Mutating a nanobody against a bacterial phosphodiesterase

The target is a glycerophosphodiester phosphodiesterase family protein from Staphylococcaceae.

Target sequence, possibly a single domain: MHKLNEDIPLIHLINDKDVEKLNDKELERLSKFTYGLGFNKDVINEELVEKIHKHKLKVHVFTLNNEQEIKEMKDINVDGAFNNNP

Starting nanobody, numbered sequentially along the chain: DVQLVESGGGLVQAGGSLRVSCAASGRTYSSYNRGWFRQAPGKEREFVAAIRLRRGITYYADSVKGRFTISRDSAKNTVYLQMNSLKPEDTAVYYCAANYAFIRSYLQNPEKMKYWGQGTQVTVSS

A model of the two together, with the target as the first chain:
Amino acid sequence: MHKLNEDIPLIHLINDKDVEKLNDKELERLSKFTYGLGFNKDVINEELVEKIHKHKLKVHVFTLNNEQEIKEMKDINVDGAFNNNP
Amino acid sequence: DVQLVESGGGLVQAGGSLRVSCAASGRTYSSYNRGWFRQAPGKEREFVAAIRLRRGITYYADSVKGRFTISRDSAKNTVYLQMNSLKPEDTAVYYCAANYAFIRSYLQNPEKMKYWGQGTQVTVSS
């Protein structure tokens, strides 16, 4: 590890319409060049998080409006939960 | 995408029971969360019950809690609403709905649901 910018993980944002395209082959391909995937809270659920984690990718979720939503994301093991878009 | 077909509606006496079903089909995720909503004539569509399919966590409107039970049969990709101790105010068209999202406030809000069935009429006579 070295430069500060190189320590910042790359999060690849997934358009809502592309979520259904995230099969095992696509996730394995993404894992080759990104640290994690970013999703709108509208399209994330437990099964999707588990599937992504199976490929050693992190899951970030945007945009959370309140404490209850944060707790719900933590409950399903989301790795990053943010109150604004990245 | 997801297609939803409700069945099991009908006419029942007050105090009786009825079970409605929602069968889902399509290419998409078996983990789509399901909700039941209802709409009486002249009223807005209102939340009845929801289930997070992956974990089996359920939510109910206060007006039906203790009387209605939502359940699932994952092998048939079907969700049920068992309605007991029915009252005339339960008379409505019952709609099945589905969403990717698992957030409780979304599952309780008809404007947040992505897919809807055509509805099944439940009529409770006094």
């Amino acid at each position: 590890m070295h430069k500060l910018n190189e320590d910042i993980p790359l999060i690849h944002l997934i358009n809502d319409k592309d979520v259904e395209k995230l099969n095992d082959k696509e996730l394995e391909r993404l894992s080759k060049f990104t640290y994690g995937l970013g999703f709108n809270k509208d399209v994330i659920n437990e099964e999707l998080v588990e599937k992504i984690h199976k490929h050693k990718l992190k899951v970030h979720v945007f945009t959370l409006n309140n404490e209850q939503e944060i707790k719900e994301m933590k409950d399903i093991n989301v790795d990053g939960a943010f109150n604004n878009n990245p | 995408d997801v297609q939803l077909v409700e069945s099991g509606g009908g006419l029942v006496q007050a105090g009786g029971s009825l079970r409605v079903s929602c069968a889902a089909s399509g290419r998409t995720y078996s983990s789509y969360n399901r909700g039941w909503f209802r709409q009486a004539p002249g009223k807005e569509r209102e939340f009845v019950a929801a289930i997070r399919l992956r974990r089996g966590i359920t939510y109910y409107a206060d007006s039906v809690k203790g009387r209605f039970t939502i359940s699932r049969d994952s092998a048939k990709n079907t969700v049920y609403l068992q309605m007991n101790s029915l009252k005339p105010e339960d008379t409505a068209v019952y709609y099945c709905a589905a969403n990717y999202a698992f957030i409780r406030s979304y599952l309780q809000n008809p404007e947040k649901m992505k897919y809807w069935g055509q509805g099944t009429q439940v009529t409770v006579s006094s």

All structures and changes in binding described here are a computer model's predictions, not experimental observations.

1. The starting nanobody is the first parent, and the model cannot place it reliably on the target, so its contacts are unknown. What happens on mutating serine 30 to threonine in CDR1 and serine 105 to arginine in CDR3?

Prediction: Predicted affinity decreases. The mutant's placement is also uncertain, leaving no contacts to explain the result.

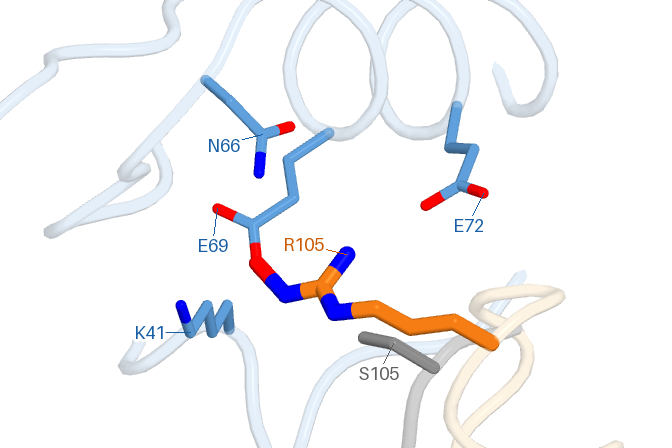
Serine 105 to arginine with target Lys41, Asn66, Glu69 and Glu72, showing the old side chain in gray, the new in orange and the target's residues in blue. The close-ups each come from a single predicted structure, whose polar contacts are dashed; a bond that most other predictions lack is treated as absent in the text.

2. Arg54 in CDR2 and Ala101 in CDR3 likewise have no established partners. How does the parent respond to arginine 54 to asparagine together with alanine 101 to asparagine?

Prediction: The pair is expected to reduce affinity. The binding mode stays unresolved, and neither mutation can be singled out.

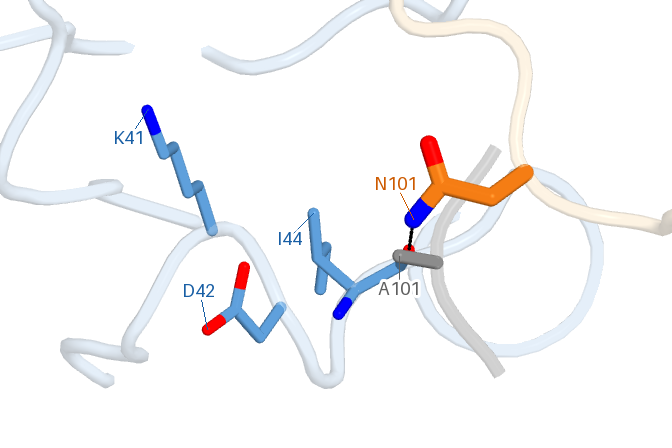
Alanine 101 to asparagine, with target Lys41, Asp42 and Ile44.

3. Ile103 in CDR3 has no defined contacts either. Does isoleucine 103 to leucine, which only moves a branch in the side chain, make a difference?

Prediction: Predicted affinity increases, and this mutant becomes the parent. The nanobody now has a credible position, with Leu103 against the target's loop residue Lys41 and helical Glu69, Glu72 and Met73. Branching farther from the backbone may help leucine fit between the methionine and the hydrocarbon stems of the charged residues.

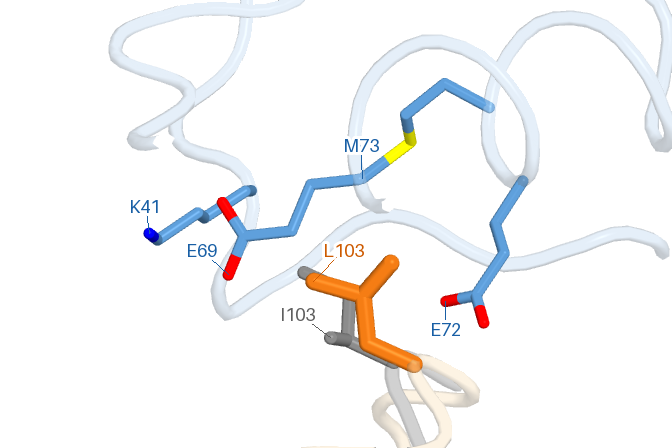
Isoleucine 103 to leucine, with target Lys41, Glu69, Glu72 and Met73.

4. Tyr29 in CDR1 makes no consistent contact, while Tyr100 in CDR3 rests on the target's Val43 and Asn45 and hydrogen-bonds to Asn45 through its backbone. What follows from tyrosine 29 to lysine plus tyrosine 100 to alanine?

Prediction: Predicted affinity is lower than the parent's. Lys29 finds no lasting partner, and Ala100 keeps the backbone bond but loses the packing. The missing ring is a plausible cause, although the mutations are not separated.

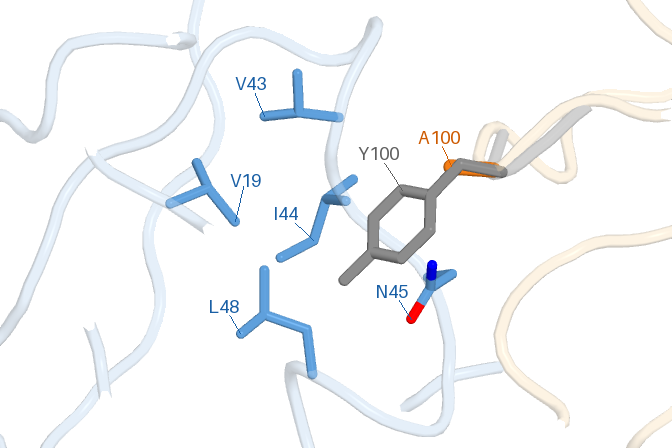
Tyrosine 100 to alanine, with target Val19, Val43, Ile44, Asn45 and Leu48.

5. The nanobody's Arg52, in CDR2, forms a salt bridge with the target's Glu46. What is the effect of arginine 52 to leucine?

Prediction: This is expected to reduce affinity, and the model no longer settles on a binding mode. Leucine cannot pair with a carboxylate, so this parent may depend on the bridge.

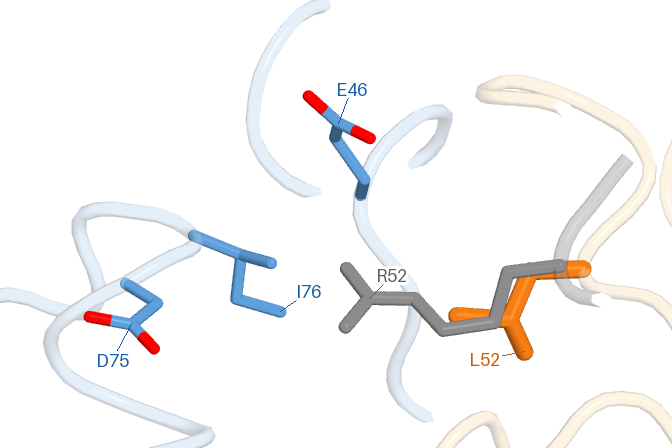
Arginine 52 to leucine, with target Glu46, Asp75 and Ile76.

6. The parent's Tyr100 lies on target Val43 and Asn45, and its Phe102, also in CDR3, contacts Ile44, Asn45, Glu72, Met73 and Ile76. How does tyrosine 100 to leucine combined with phenylalanine 102 to isoleucine fare?

Prediction: Predicted affinity is about the same, and the parent stays. Leu100 only grazes the target's Ile44 and Asn45, while Ile102 keeps all of phenylalanine's partners except Ile44. The contacts do not explain why these losses cost so little.

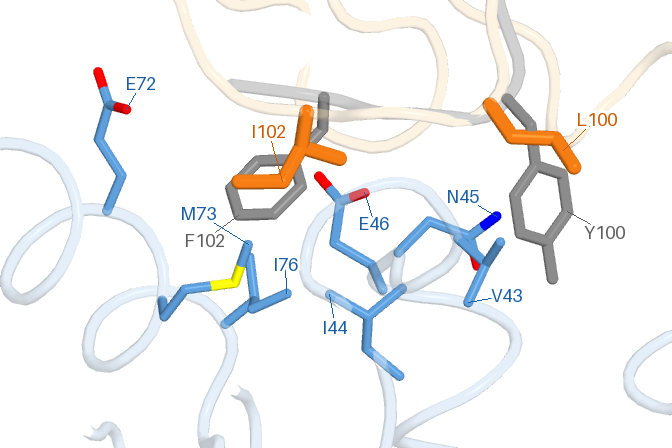
Phenylalanine 102 to isoleucine and tyrosine 100 to leucine, with target residues including Val43, Asn45, Met73 and Ile76.

7. The parent's Leu103 sits against target Lys41, Glu69, Glu72 and Met73. What does leucine 103 to valine do?

Prediction: Predicted affinity decreases. Val103 keeps Lys41 and Glu69 but seems too short to reach Glu72 and Met73. Other contacts shift as well: the nanobody's Arg54 replaces Arg52 in the salt bridge to target Glu46, and Phe102 loses target Ile44.

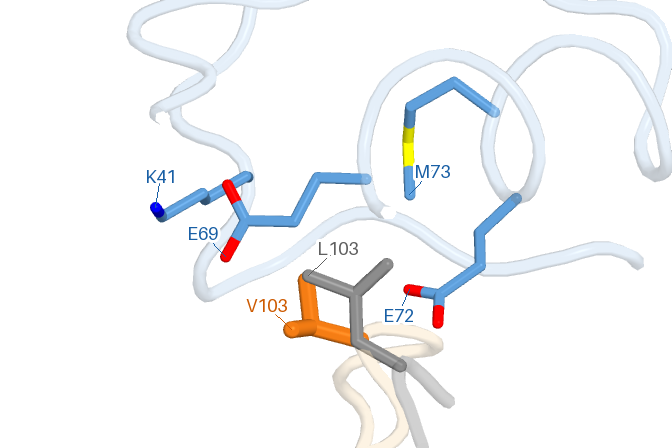
Leucine 103 to valine, with target Lys41, Glu69, Glu72 and Met73.

8. The parent's Tyr29 has no regular partner on the target. Does removing its hydroxyl, by tyrosine 29 to phenylalanine, matter?

Prediction: Predicted affinity is essentially unchanged, so the mutation is not kept. Phe29 is equally unengaged, suggesting that the hydroxyl contributes little in this parent. Elsewhere, target Glu46 trades packing with the nanobody's Arg55 for packing with Phe102.

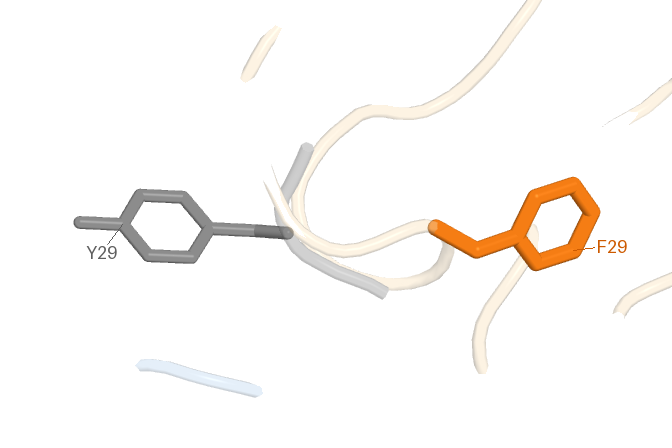
Tyrosine 29 to phenylalanine, with the old binder laid onto the new pose and no target residue near enough to draw.

9. The nanobody's Phe102 spans the target's loop at Ile44 and Asn45 and its helix at Glu72, Met73 and Ile76. What about phenylalanine 102 to isoleucine alone?

Prediction: Little change in affinity is expected, and the parent is retained. Ile102 again loses only Ile44, so a nonaromatic hydrophobic group seems adequate here. This also implies that Leu100 is roughly neutral in mutant 6.

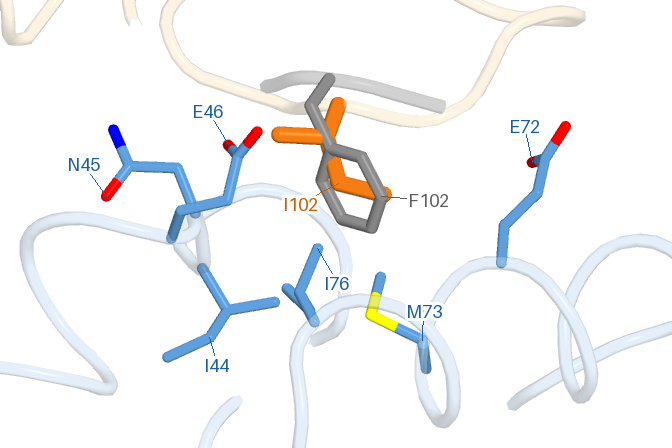
Phenylalanine 102 to isoleucine, with target residues including Ile44, Glu72, Met73 and Ile76.

10. The parent's Arg54 lies along target Glu46 and Glu47 and forms a salt bridge with Glu50, while Leu103 contacts Lys41, Glu69, Glu72 and Met73. What comes of arginine 54 to histidine with leucine 103 to phenylalanine?

Prediction: Predicted affinity is much lower, and the nanobody's placement becomes uncertain. Histidine is shorter than arginine and mostly uncharged, and phenylalanine may crowd the leucine site. Either or both could be responsible.

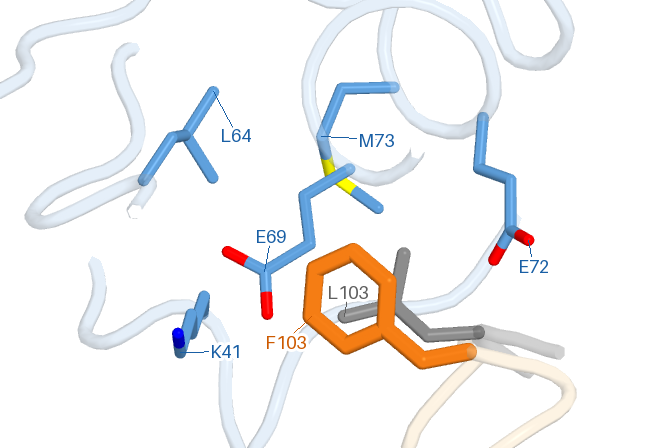
Leucine 103 to phenylalanine, with target Lys41, Leu64, Glu69, Glu72 and Met73.

11. The parent's Ala101 just brushes target Lys41, Asp42 and Ile44, and Phe102 contacts Ile44, Asn45, Glu72, Met73 and Ile76. What if each gains a hydroxyl, through alanine 101 to serine and phenylalanine 102 to tyrosine?

Prediction: The pair is expected to enhance affinity, giving a new parent. Ser101 hydrogen-bonds to the target's Lys41 backbone and packs against Asp42. Tyr102 makes a backbone-to-backbone hydrogen bond with Ile44 and adds Glu46 and Asp75 to its neighbors. Closer pairing with the target's loop may outweigh the loss of Arg52's salt bridge and Tyr100's packing against Asn45, but the credit cannot be divided between the mutations.

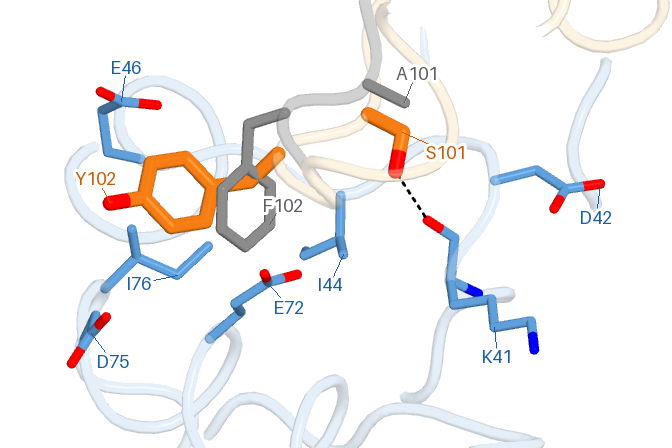
Alanine 101 to serine and phenylalanine 102 to tyrosine, with target residues including Lys41, Asp42, Ile44 and Ile76.

12. In this parent, Tyr100 covers target Val43 and keeps its backbone hydrogen bond to Asn45. How does tyrosine 100 to leucine fare here?

Prediction: Predicted affinity decreases sharply, and no reliable binding mode remains. Since mutant 6 tolerates leucine, the need for tyrosine appears to depend on its neighbors, perhaps because Ser101 and Tyr102 seat CDR3 differently.

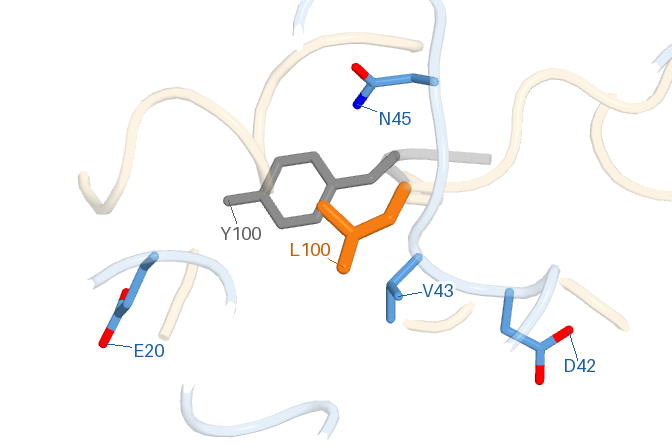
Tyrosine 100 to leucine, with target Glu20, Asp42, Val43 and Asn45.

13. The nanobody's Tyr29 now grazes target Val19 and Glu47, while Ser101 bonds to the Lys41 backbone and touches Asp42. What results from tyrosine 29 to arginine and serine 101 to tyrosine?

Prediction: These are expected to reduce affinity greatly. Arg29 only skims Glu47, and Tyr101 keeps Asp42 but loses the hydrogen bond. Tyr102 also loses its bond to target Ile44 and its contact with Met73. A bulky residue at 101 may pry the loops apart, though Arg29 could contribute.

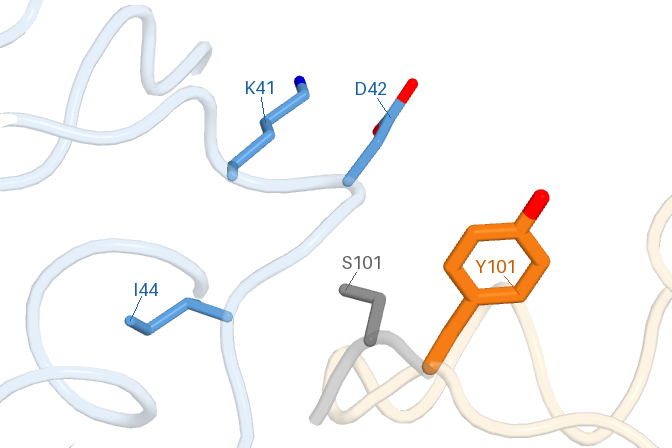
Serine 101 to tyrosine, with target Lys41, Asp42 and Ile44.

14. The parent's Arg54 leans on target Glu46 and forms a salt bridge with Glu50. What is the consequence of arginine 54 to tyrosine?

Prediction: Predicted affinity is higher, and the mutant takes over as parent. Tyr54 lies across Glu46, Glu47 and Glu50 and hydrogen-bonds to Glu50, while the nanobody's Arg55 moves its salt bridge from Glu46 to Glu50. The ring probably adds packing while the neighboring arginine supplies the charge.

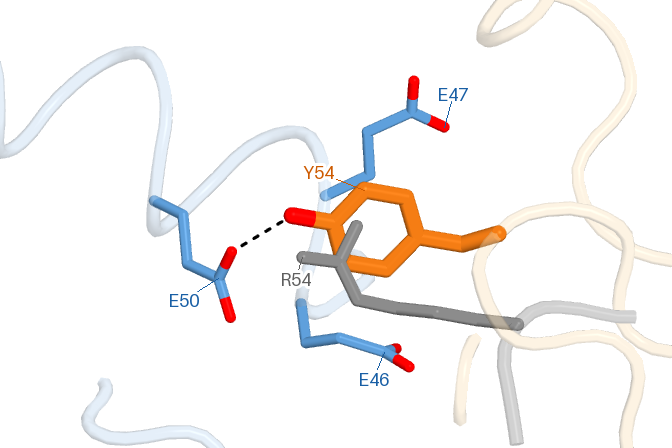
Arginine 54 to tyrosine, with target Glu46, Glu47 and Glu50.

15. Tyr32 in CDR1 touches target Asn45 and Glu46 and hydrogen-bonds to Glu46, while Tyr54 covers Glu46, Glu47 and Glu50. What happens with tyrosine 32 to leucine plus the reversion tyrosine 54 to arginine?

Prediction: Predicted affinity increases, and this mutant becomes the parent. Leu32 makes no persistent contact, and Arg54 packs against Glu46 and Glu47 and takes back the Glu50 salt bridge from Arg55. The nanobody's Tyr29 gains a hydrogen bond to the target's Val43 backbone, and Ser30 bonds to Asn45 and touches Glu47. Only Leu32 distinguishes this design from mutant 11, so it accounts for the gain over that one, perhaps by letting the rest of CDR1 settle onto the target.

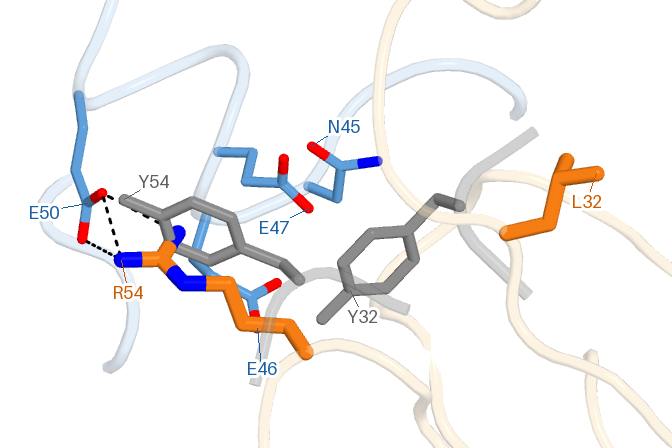
Tyrosine 54 to arginine and tyrosine 32 to leucine, with target Asn45, Glu46, Glu47 and Glu50.

16. The parent's Arg55, in CDR2, pairs with target Glu46, and Tyr100 holds Val43 and Asn45. How do arginine 55 to aspartate and tyrosine 100 to tryptophan affect it?

Prediction: Predicted affinity is far lower, with no dependable placement. Aspartate would face repulsion from the target's glutamates, and tryptophan may be too large, but their effects are not separated.

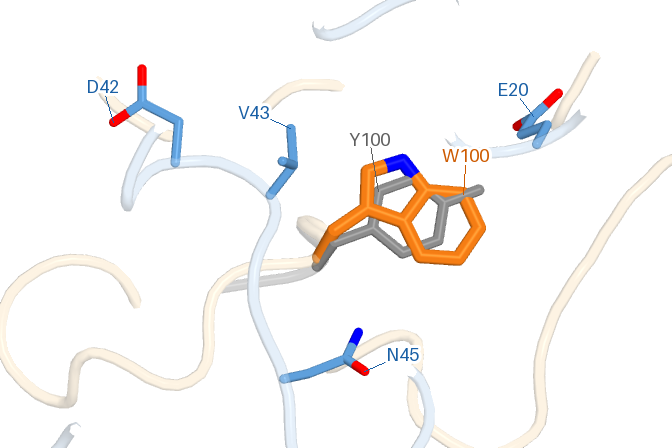
Tyrosine 100 to tryptophan, with target Glu20, Asp42, Val43 and Asn45.

17. The parent's Tyr29 rests on target Val19 and Glu20 and bonds to the Val43 backbone, whereas Leu32 has no stable contact. What if they swap, through tyrosine 29 to leucine and leucine 32 to tyrosine?

Prediction: The swap is expected to reduce affinity substantially. Tyr32 hydrogen-bonds to target Glu20, but Leu29 disengages and Ser30 loses target Asn45 and Glu47. Together the mutations seem to undo the CDR1 arrangement of mutant 15.

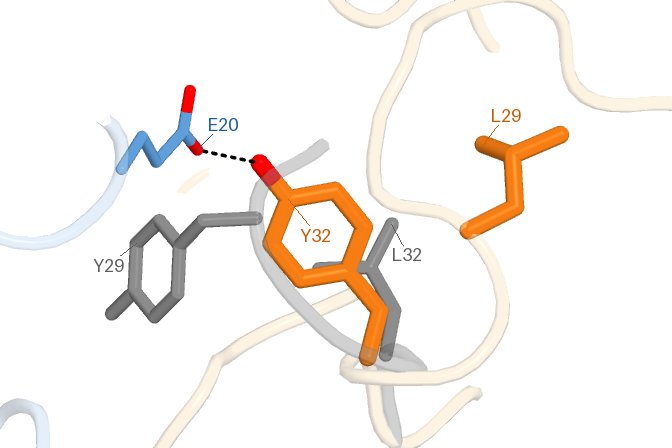
Tyrosine 29 to leucine and leucine 32 to tyrosine, with target Glu20 and the old binder laid onto the new pose.

18. The nanobody's Tyr100 still packs against target Val43 and bonds to Asn45 through its backbone. With Leu32 in the parent, what does tyrosine 100 to leucine do?

Prediction: Predicted affinity decreases steeply, and the binding mode is again unresolved. As in mutant 12, the ring seems important when Ser101 and Tyr102 follow it.

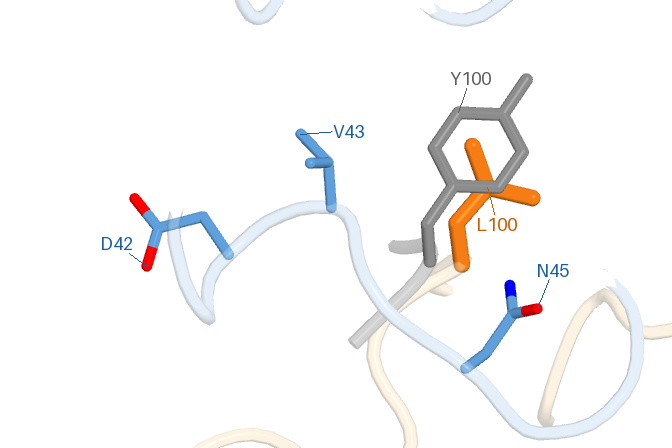
Tyrosine 100 to leucine, with target Asp42, Val43 and Asn45.

The best design is mutant 15, with a confidently modelled interface and much higher predicted affinity than the start. It carries tyrosine 32 to leucine, alanine 101 to serine, phenylalanine 102 to tyrosine and isoleucine 103 to leucine.

Final sequence: DVQLVESGGGLVQAGGSLRVSCAASGRTYSSLNRGWFRQAPGKEREFVAAIRLRRGITYYADSVKGRFTISRDSAKNTVYLQMNSLKPEDTAVYYCAANYSYLRSYLQNPEKMKYWGQGTQVTVSS

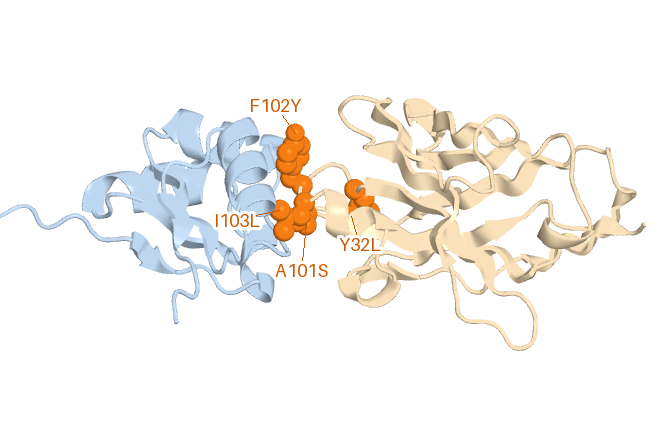
The whole final complex, with the target pale blue, the binder pale orange and side chains that differ from the start as orange spheres.

The predictions favor a CDR3 that follows the target's loop from Lys41 to Asn45 and reaches the helix bearing Met73. That means tyrosine at 100 over Val43, a small hydrogen-bonding residue at 101, tyrosine at 102 against Met73 and Ile76, and leucine at 103 rather than isoleucine or valine. The nanobody's Arg104 backbone and Tyr106 add hydrogen bonds to target Glu72 and Asp42, respectively.

The target's acidic Glu46, Glu47 and Glu50 suit arginine at nanobody position 55 and arginine or tyrosine at 54. In CDR1, the model favors leucine at 32, with Tyr29 reaching target Val19, Glu20 and Val43, Ser30 bonding to Asn45, and Ser31 bonding to Glu47.

The predictions argue most clearly against shortening Leu103, or putting leucine at 100 once Ser101 and Tyr102 are present. Large rings at 101 or 103, tryptophan at 100, an acid at 55 and loss of the ring at 29 also look unfavorable, though each appears only alongside another mutation.